Scientist: The site's most distinctive residue is a phenylalanine, on a strand beside a largely hydrophobic helix. The target is a DUF1659 domain-containing protein from Dictyoglomus, and the binder is a 72-residue minibinder.

Target: MPVQSLPYNSRLILRVQIGVQSGNPVLRNRSFNNIKPDATDEAVYTVAQVLGSLQKYPVVKVVRTNDEEIIEA

Starting binder: MLRIYEFEMESEDEGIGKVYIFSDEDDYSLLVIHRDEDGSLRAKRVRNPEEAKYFLDVLRLREIDVEDLFEE

The two are predicted to dock like this:
Amino acid sequence: MPVQSLPYNSRLILRVQIGVQSGNPVLRNRSFNNIKPDATDEAVYTVAQVLGSLQKYPVVKVVRTNDEEIIEA
Amino acid sequence: MLRIYEFEMESEDEGIGKVYIFSDEDDYSLLVIHRDEDGSLRAKRVRNPEEAKYFLDVLRLREIDVEDLFEE
Repeated sequence: MPVQSLPYNSRLILRVQIGVQSGNPVLRNRSFNNIKPDATDEAVYTVAQVLGSLQKYPVVKVVRTNDEEIIEA
Repeated sequence: MLRIYEFEMESEDEGIGKVYIFSDEDDYSLLVIHRDEDGSLRAKRVRNPEEAKYFLDVLRLREIDVEDLFEE
């Protein structure tokens, strides 16, 4: 029985360092929760660099998450 | 023609921020403005047409009127 995945949404997460506590970096996520699921990683990273340059804290990681529905074909 | 788009950013530390994108169809460039919850602004102009197009490829943009900029 064939199945397929149907991408329907993605998120772009900028992880920023907002401080240091007890010698450890304090990290927080800043999320763009409704990005297009068919965007390429190149396009996503380019947008992330522009949006990251606008954050008041340094971006230490860029993460993309993808949601998919799994259905019978 | 100048078009204005809005996109939300959720922050674990500061609540909801807004990103505004001003698009000039004649110039193919964007002005991207991030407004923090406290009202402070940071801006960057994207002059490379390929990079500007990536915003349209990535974001689900919601067009707004200029009057919407004055309401929070």

How do they meet?

Colleague: The binder's first strand pairs with the target strand carrying that residue, Phe32, while its sheet and helix cover the target's helix. All structures here are computed, not measured, as is every verdict on whether an edit helps, harms or preserves binding.

Scientist: The starting binder is the current lead. What if it has tyrosine in place of both Arg42 and Phe55?

Colleague: Predicted binding is much weaker. Binder position 42 keeps the target's Lys56 but loses its Leu54. The tyrosine at 55 still meets the target's Val47 and Val50 and adds Leu51. Burying a hydroxyl there could be costly, but this design cannot separate the edits.

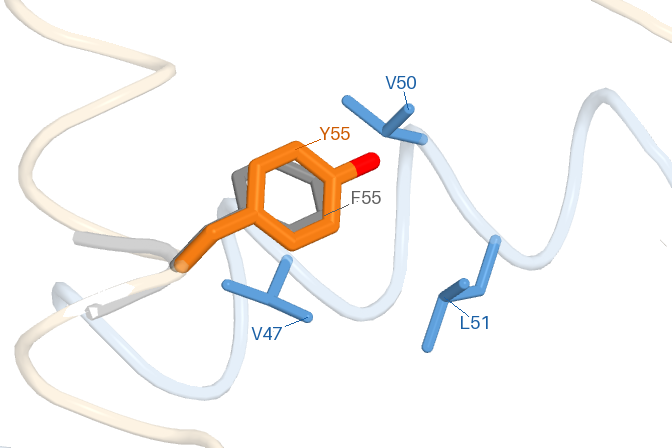
Tyrosine in place of Phe55, with the old side chain gray, the new one orange and target Val47, Val50 and Leu51 blue. Here and below, any dashes link polar atoms that lie close in one sampled model; some don't hold up in repeat predictions, and the text doesn't count them.

Scientist: And phenylalanine in place of Leu59?

Colleague: That is predicted to be neutral. This binder loop residue goes from grazing the target to resting against its Asn34, Ile35, Val47 and Leu51. The binder's Val19 loses target Leu51, however, so the gains may be offset.

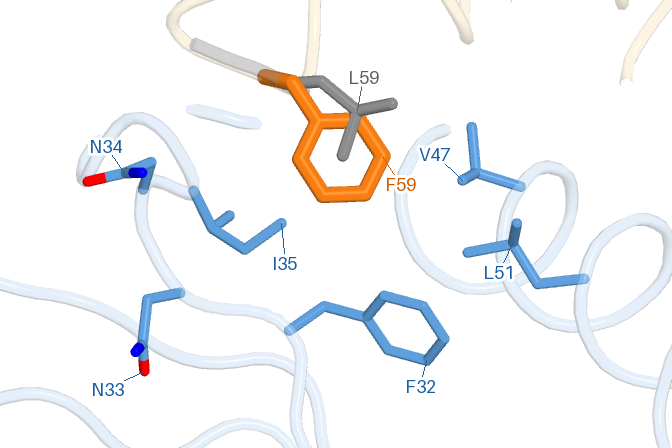
Phenylalanine in place of Leu59, near target Asn34, Ile35, Val47 and Leu51.

Scientist: What about aspartate in place of Arg42, in the binder's fourth strand?

Colleague: The edit is predicted to be deleterious. Arginine lies against the target's Leu54 and Lys56, whereas aspartate reaches only Leu54. A short, charged side chain probably covers this patch poorly.

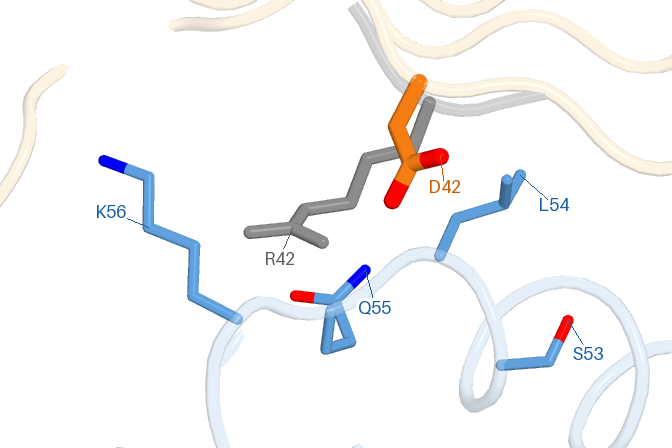
Aspartate in place of Arg42, near target Leu54 and Lys56.

Scientist: Suppose we have phenylalanine in place of Met9 and tyrosine in place of Arg42.

Colleague: Predicted binding is about the same. Phenylalanine inherits methionine's contacts with the target's Arg30 and Phe32, and tyrosine covers its Leu54 and Lys56. Salt bridges shift around them without apparent benefit.

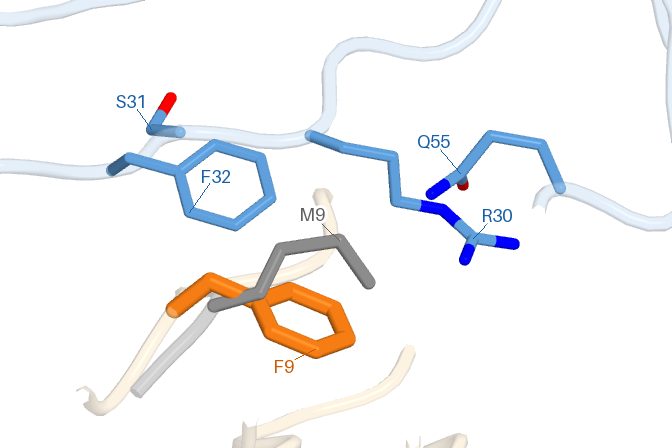
Phenylalanine in place of Met9, near target Arg30 and Phe32.

Scientist: Threonine in place of Glu8, with leucine in place of Tyr54?

Colleague: Together they are predicted to be deleterious. Binder position 8 hardly meets the target either way. Tyr54, in the binder's helix, hydrogen-bonds to the target's Glu42 and leans on its Ala43 and Thr46, while leucine only brushes that helix. The lost contact may matter, though neither edit is isolated.

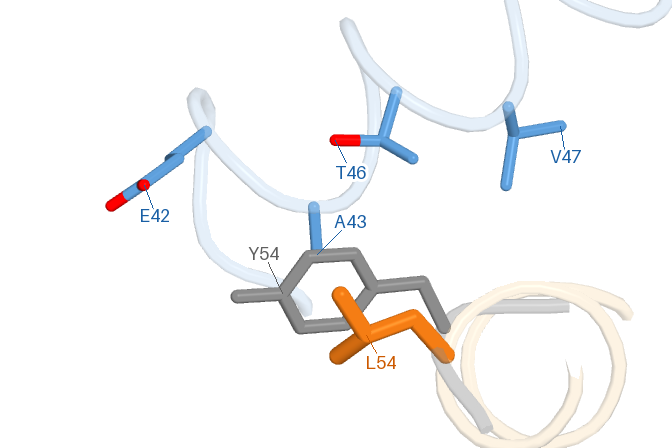
Leucine in place of Tyr54, near target Glu42, Ala43 and Thr46.

Scientist: How about glutamate in place of Ser11 and leucine in place of Arg60?

Colleague: Predicted binding is weaker. Glutamate forms a salt bridge with the target's Arg30, but the binder's Asp13 loses its own. At loop position 60, leucine gives up hydrogen bonds to the target's Tyr8 backbone and Asn9, and gains a backbone bond to its Asn34. Either edit could be responsible.

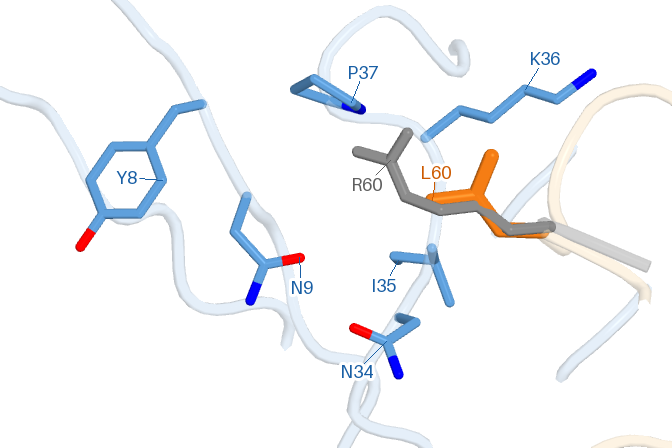
Leucine in place of Arg60, near target Tyr8, Asn9 and Asn34.

Scientist: What comes of tryptophan in place of Glu14 and valine in place of Ala43?

Colleague: The pair is predicted to be neutral. Binder position 14 loses salt bridges to the target's Arg30 and Lys56, and position 43 still only skims its Leu54. Those bridges may be worth little, or new packing by the binder's Lys44 may compensate.

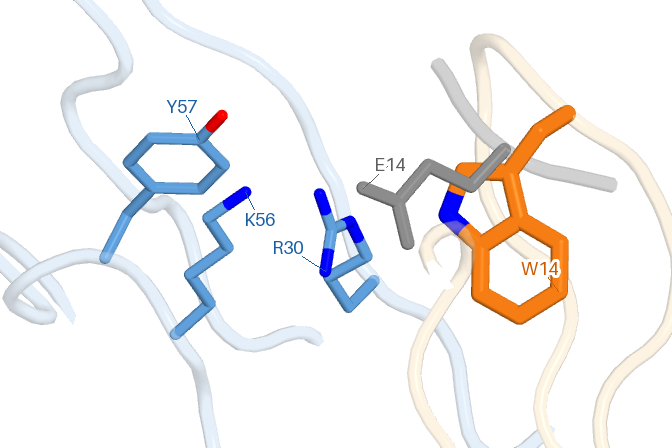
Tryptophan in place of Glu14, near target Arg30 and Lys56.

Scientist: Proline in place of Val46, and threonine in place of Arg60?

Colleague: This design has weaker predicted binding. Proline loses valine's contact with the target's Val50 and, lacking a backbone NH, may disturb the binder's strand. Threonine replaces arginine's network with a hydrogen bond to the target's Asn34 backbone. Their effects are inseparable here.

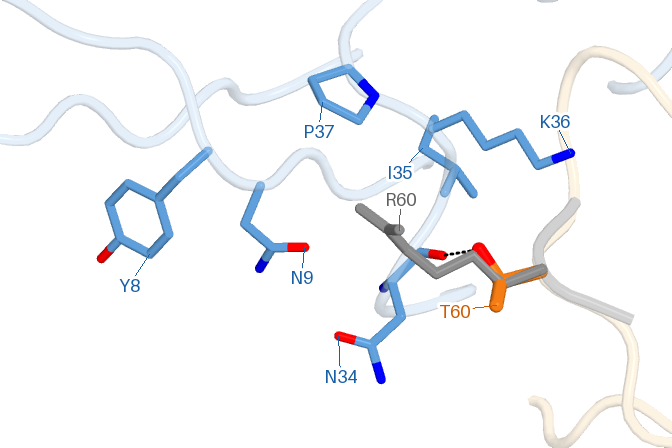
Threonine in place of Arg60, near target Tyr8, Asn9 and Asn34.

Scientist: What does tyrosine in place of Arg42 do alone?

Colleague: It is predicted to be neutral. Like arginine, it spans the target's Leu54 and Lys56, suggesting that reach matters more than positive charge. The large predicted loss in the double-tyrosine design therefore points to the edit at binder position 55, or to the combination.

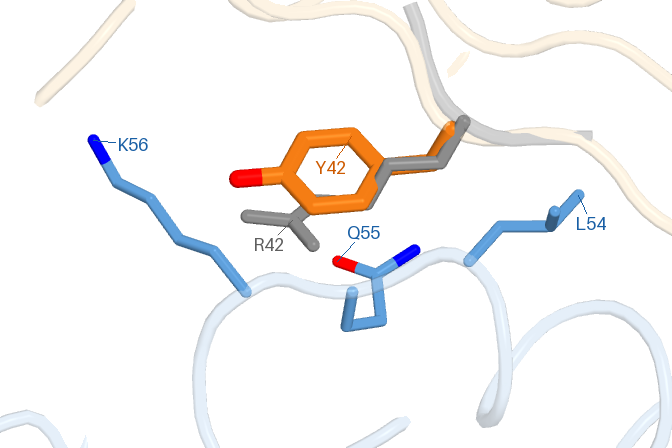
Tyrosine in place of Arg42, near target Leu54 and Lys56.

Scientist: And aspartate in place of Leu59?

Colleague: That is predicted to be strongly deleterious, and the binder cannot be placed with confidence, so there are no new contacts to read. Leucine only grazes the target's Ile35 and Lys36. Since phenylalanine is tolerated, I infer that this position needs a hydrophobic side chain, perhaps partly for the binder's own fold.

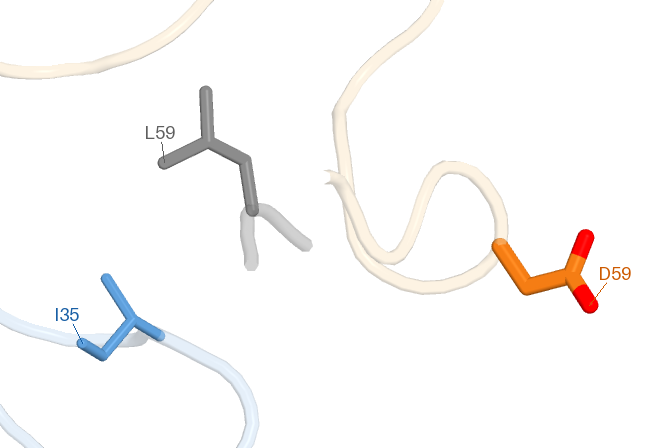
Aspartate in place of Leu59, laid onto the earlier design's pose beside target Ile35.

Scientist: What about leucine in place of Met9?

Colleague: Predicted binding is essentially unchanged. Leucine keeps the target's Arg30 and Phe32 and adds its Ser31. This strand position seems to accept several sizeable hydrophobic side chains.

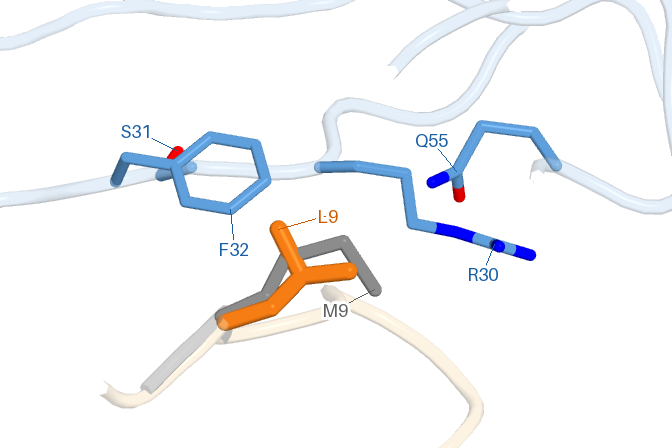
Leucine in place of Met9, near target Arg30, Ser31 and Phe32.

Scientist: Valine in place of Tyr54?

Colleague: The prediction is weaker binding. Valine still touches the target's Ala43 and Thr46 but loses its Glu42, hydrogen bond included. That may contribute, as may valine's poor fit to helices. The current lead is still the starting binder.

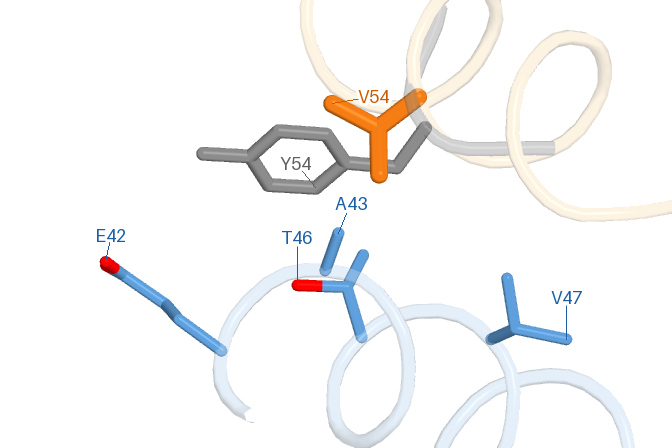
Valine in place of Tyr54, near target Glu42, Ala43 and Thr46.

Scientist: How does phenylalanine in place of Leu56 fare?

Colleague: It is predicted to be beneficial, and this design becomes the current lead. Both residues make the same backbone hydrogen bond to the target's Lys36, so the contacts don't explain the gain. The ring might steady the binder's helix, but that is conjecture.

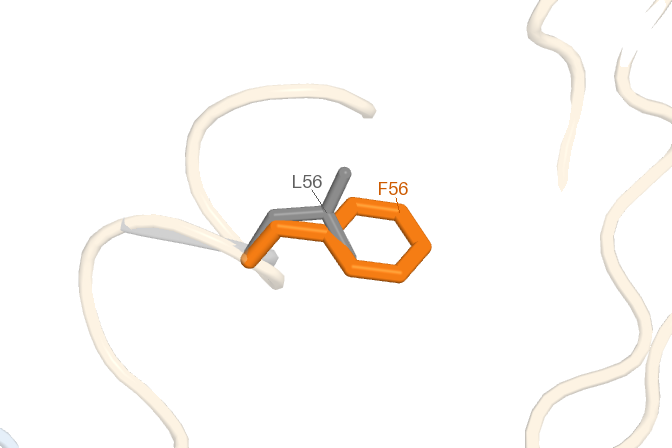
Phenylalanine in place of Leu56, with no target residue close enough to be drawn.

Scientist: On that lead, what about valine in place of Glu51?

Colleague: Predicted binding stays about level. Either side chain rests against the target's Thr46, so this helix position apparently needs no charge.

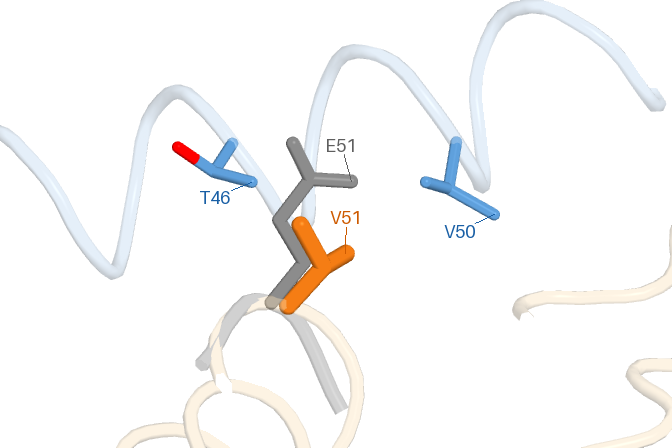
Valine in place of Glu51, near target Thr46 and Val50.

Scientist: Leucine in place of Tyr54, with proline in place of Arg62?

Colleague: The combination is predicted to be neutral. Leucine loses the target's Glu42 but this time sits against its Ala43 and Thr46. Binder position 62 makes no lasting contact either way. Tyrosine's hydrogen bond thus seems dispensable in this setting, though both the lead and the accompanying edit differ from before.

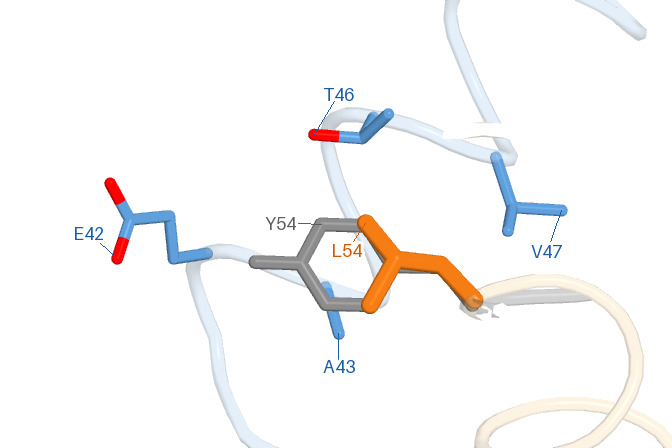
Leucine in place of Tyr54, near target Glu42, Ala43 and Thr46.

Scientist: And alanine in place of Ser11, with aspartate in place of Glu51?

Colleague: Predicted binding hardly moves. Alanine drops the hydrogen bond that serine makes to the target's Arg30 in the current lead, yet stays in contact. Aspartate keeps the target's Thr46. Modest packing seems sufficient at both positions.

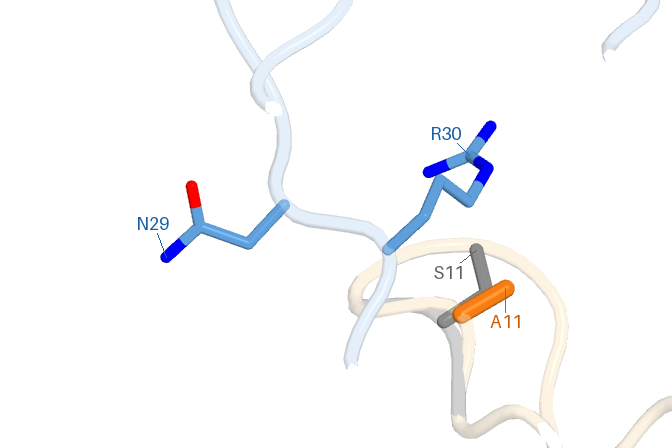
Alanine in place of Ser11, near target Asn29 and Arg30.

Scientist: What of aspartate in place of Glu10 and asparagine in place of Asp36?

Colleague: They are predicted to be neutral together. The shorter aspartate loses a hydrogen bond to the target's Asn33 but preserves backbone pairing with its Ser31. Asparagine moves from slight contact with the target's Lys56 to packing against it and bonding to its backbone. The loss and gain may cancel.

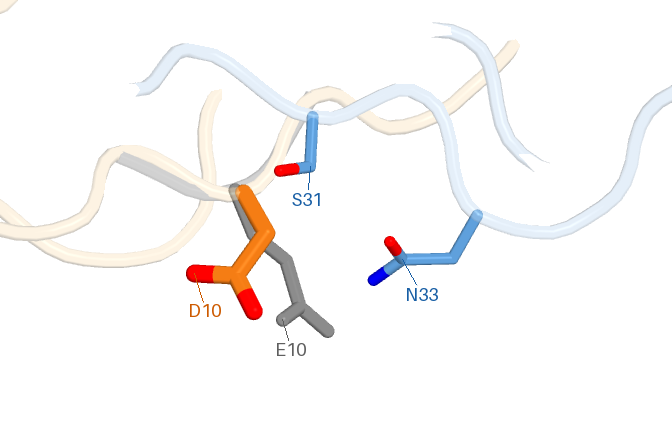
Aspartate in place of Glu10, near target Ser31 and Asn33.

Scientist: What happens with leucine in place of both His34 and Arg60?

Colleague: Predicted binding is stronger, making this the current lead. In the binder's third strand, Leu34 keeps histidine's contact with the target's Leu54 and adds its Gln55, plausibly a better hydrophobic fit. Leu60 sheds arginine's hydrogen bonds and only brushes the target's Asn34 and Lys36. The binder's Lys44 gains target Leu54, and its Asp13 switches from target Arg30 to Arg28. Neither edit earns the credit alone, especially as Leu60 also appears in a design predicted to be weaker.

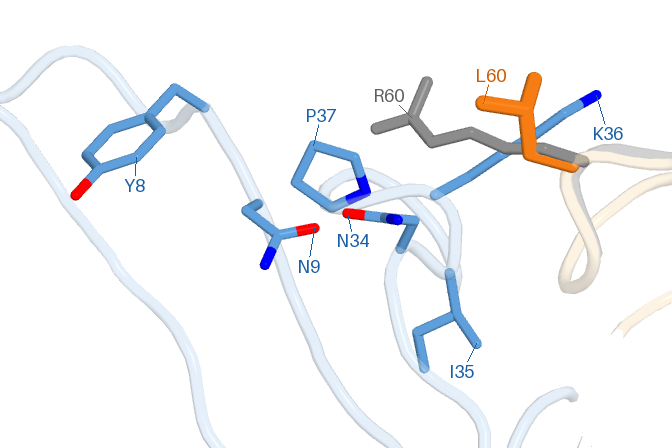
Leucine in place of Arg60, near target Tyr8, Asn9, Asn34 and Lys36.

Scientist: Which design is best overall?

Colleague: That last one, carrying Leu34, Phe56 and Leu60. Its modelled interface is confident and its predicted binding is much stronger than the starting binder's.

Final binder: MLRIYEFEMESEDEGIGKVYIFSDEDDYSLLVILRDEDGSLRAKRVRNPEEAKYFFDVLLLREIDVEDLFEE

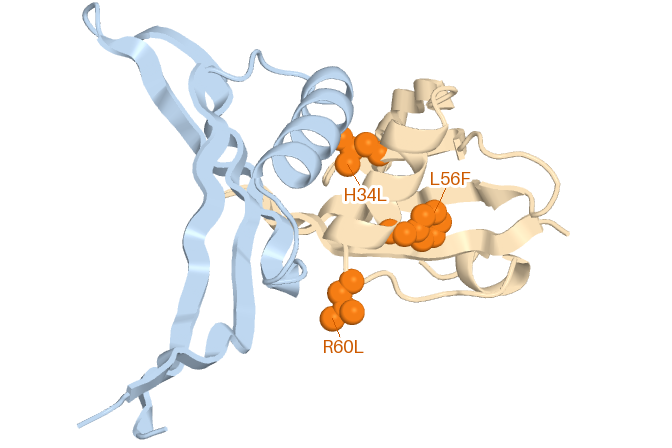
The final complex, with the target pale blue, the binder pale orange and the side chains that differ from the start as orange spheres.

Scientist: So what does this target want from a binder?

Colleague: The predictions favor strand pairing beside a hydrophobic patch. The binder's Glu10 and Glu12 pair through their backbones with the target's Ser31 and Asn29, while binder Phe7 and Met9 cover target Phe32. Methionine, leucine or phenylalanine serves at position 9. The target's helix takes nonpolar side chains from the binder's Val19, Val32, Leu34, Val46, Phe55 and Val58. Of these, Val58 also bonds through its backbone to target Lys36. Acidic binder residues face the target's Arg28, Arg30 and Lys56, though individual salt bridges seem exchangeable.

They also favor arginine or tyrosine at binder position 42, leucine or phenylalanine at 59, phenylalanine at 56, and the leucines at 34 and 60 as a pair. Tyrosine is the safest choice at 54, while 51 is permissive. They argue against aspartate at 59 or 42 and valine at 54 and, less certainly because other edits accompany them, against tyrosine at 55 and proline at 46.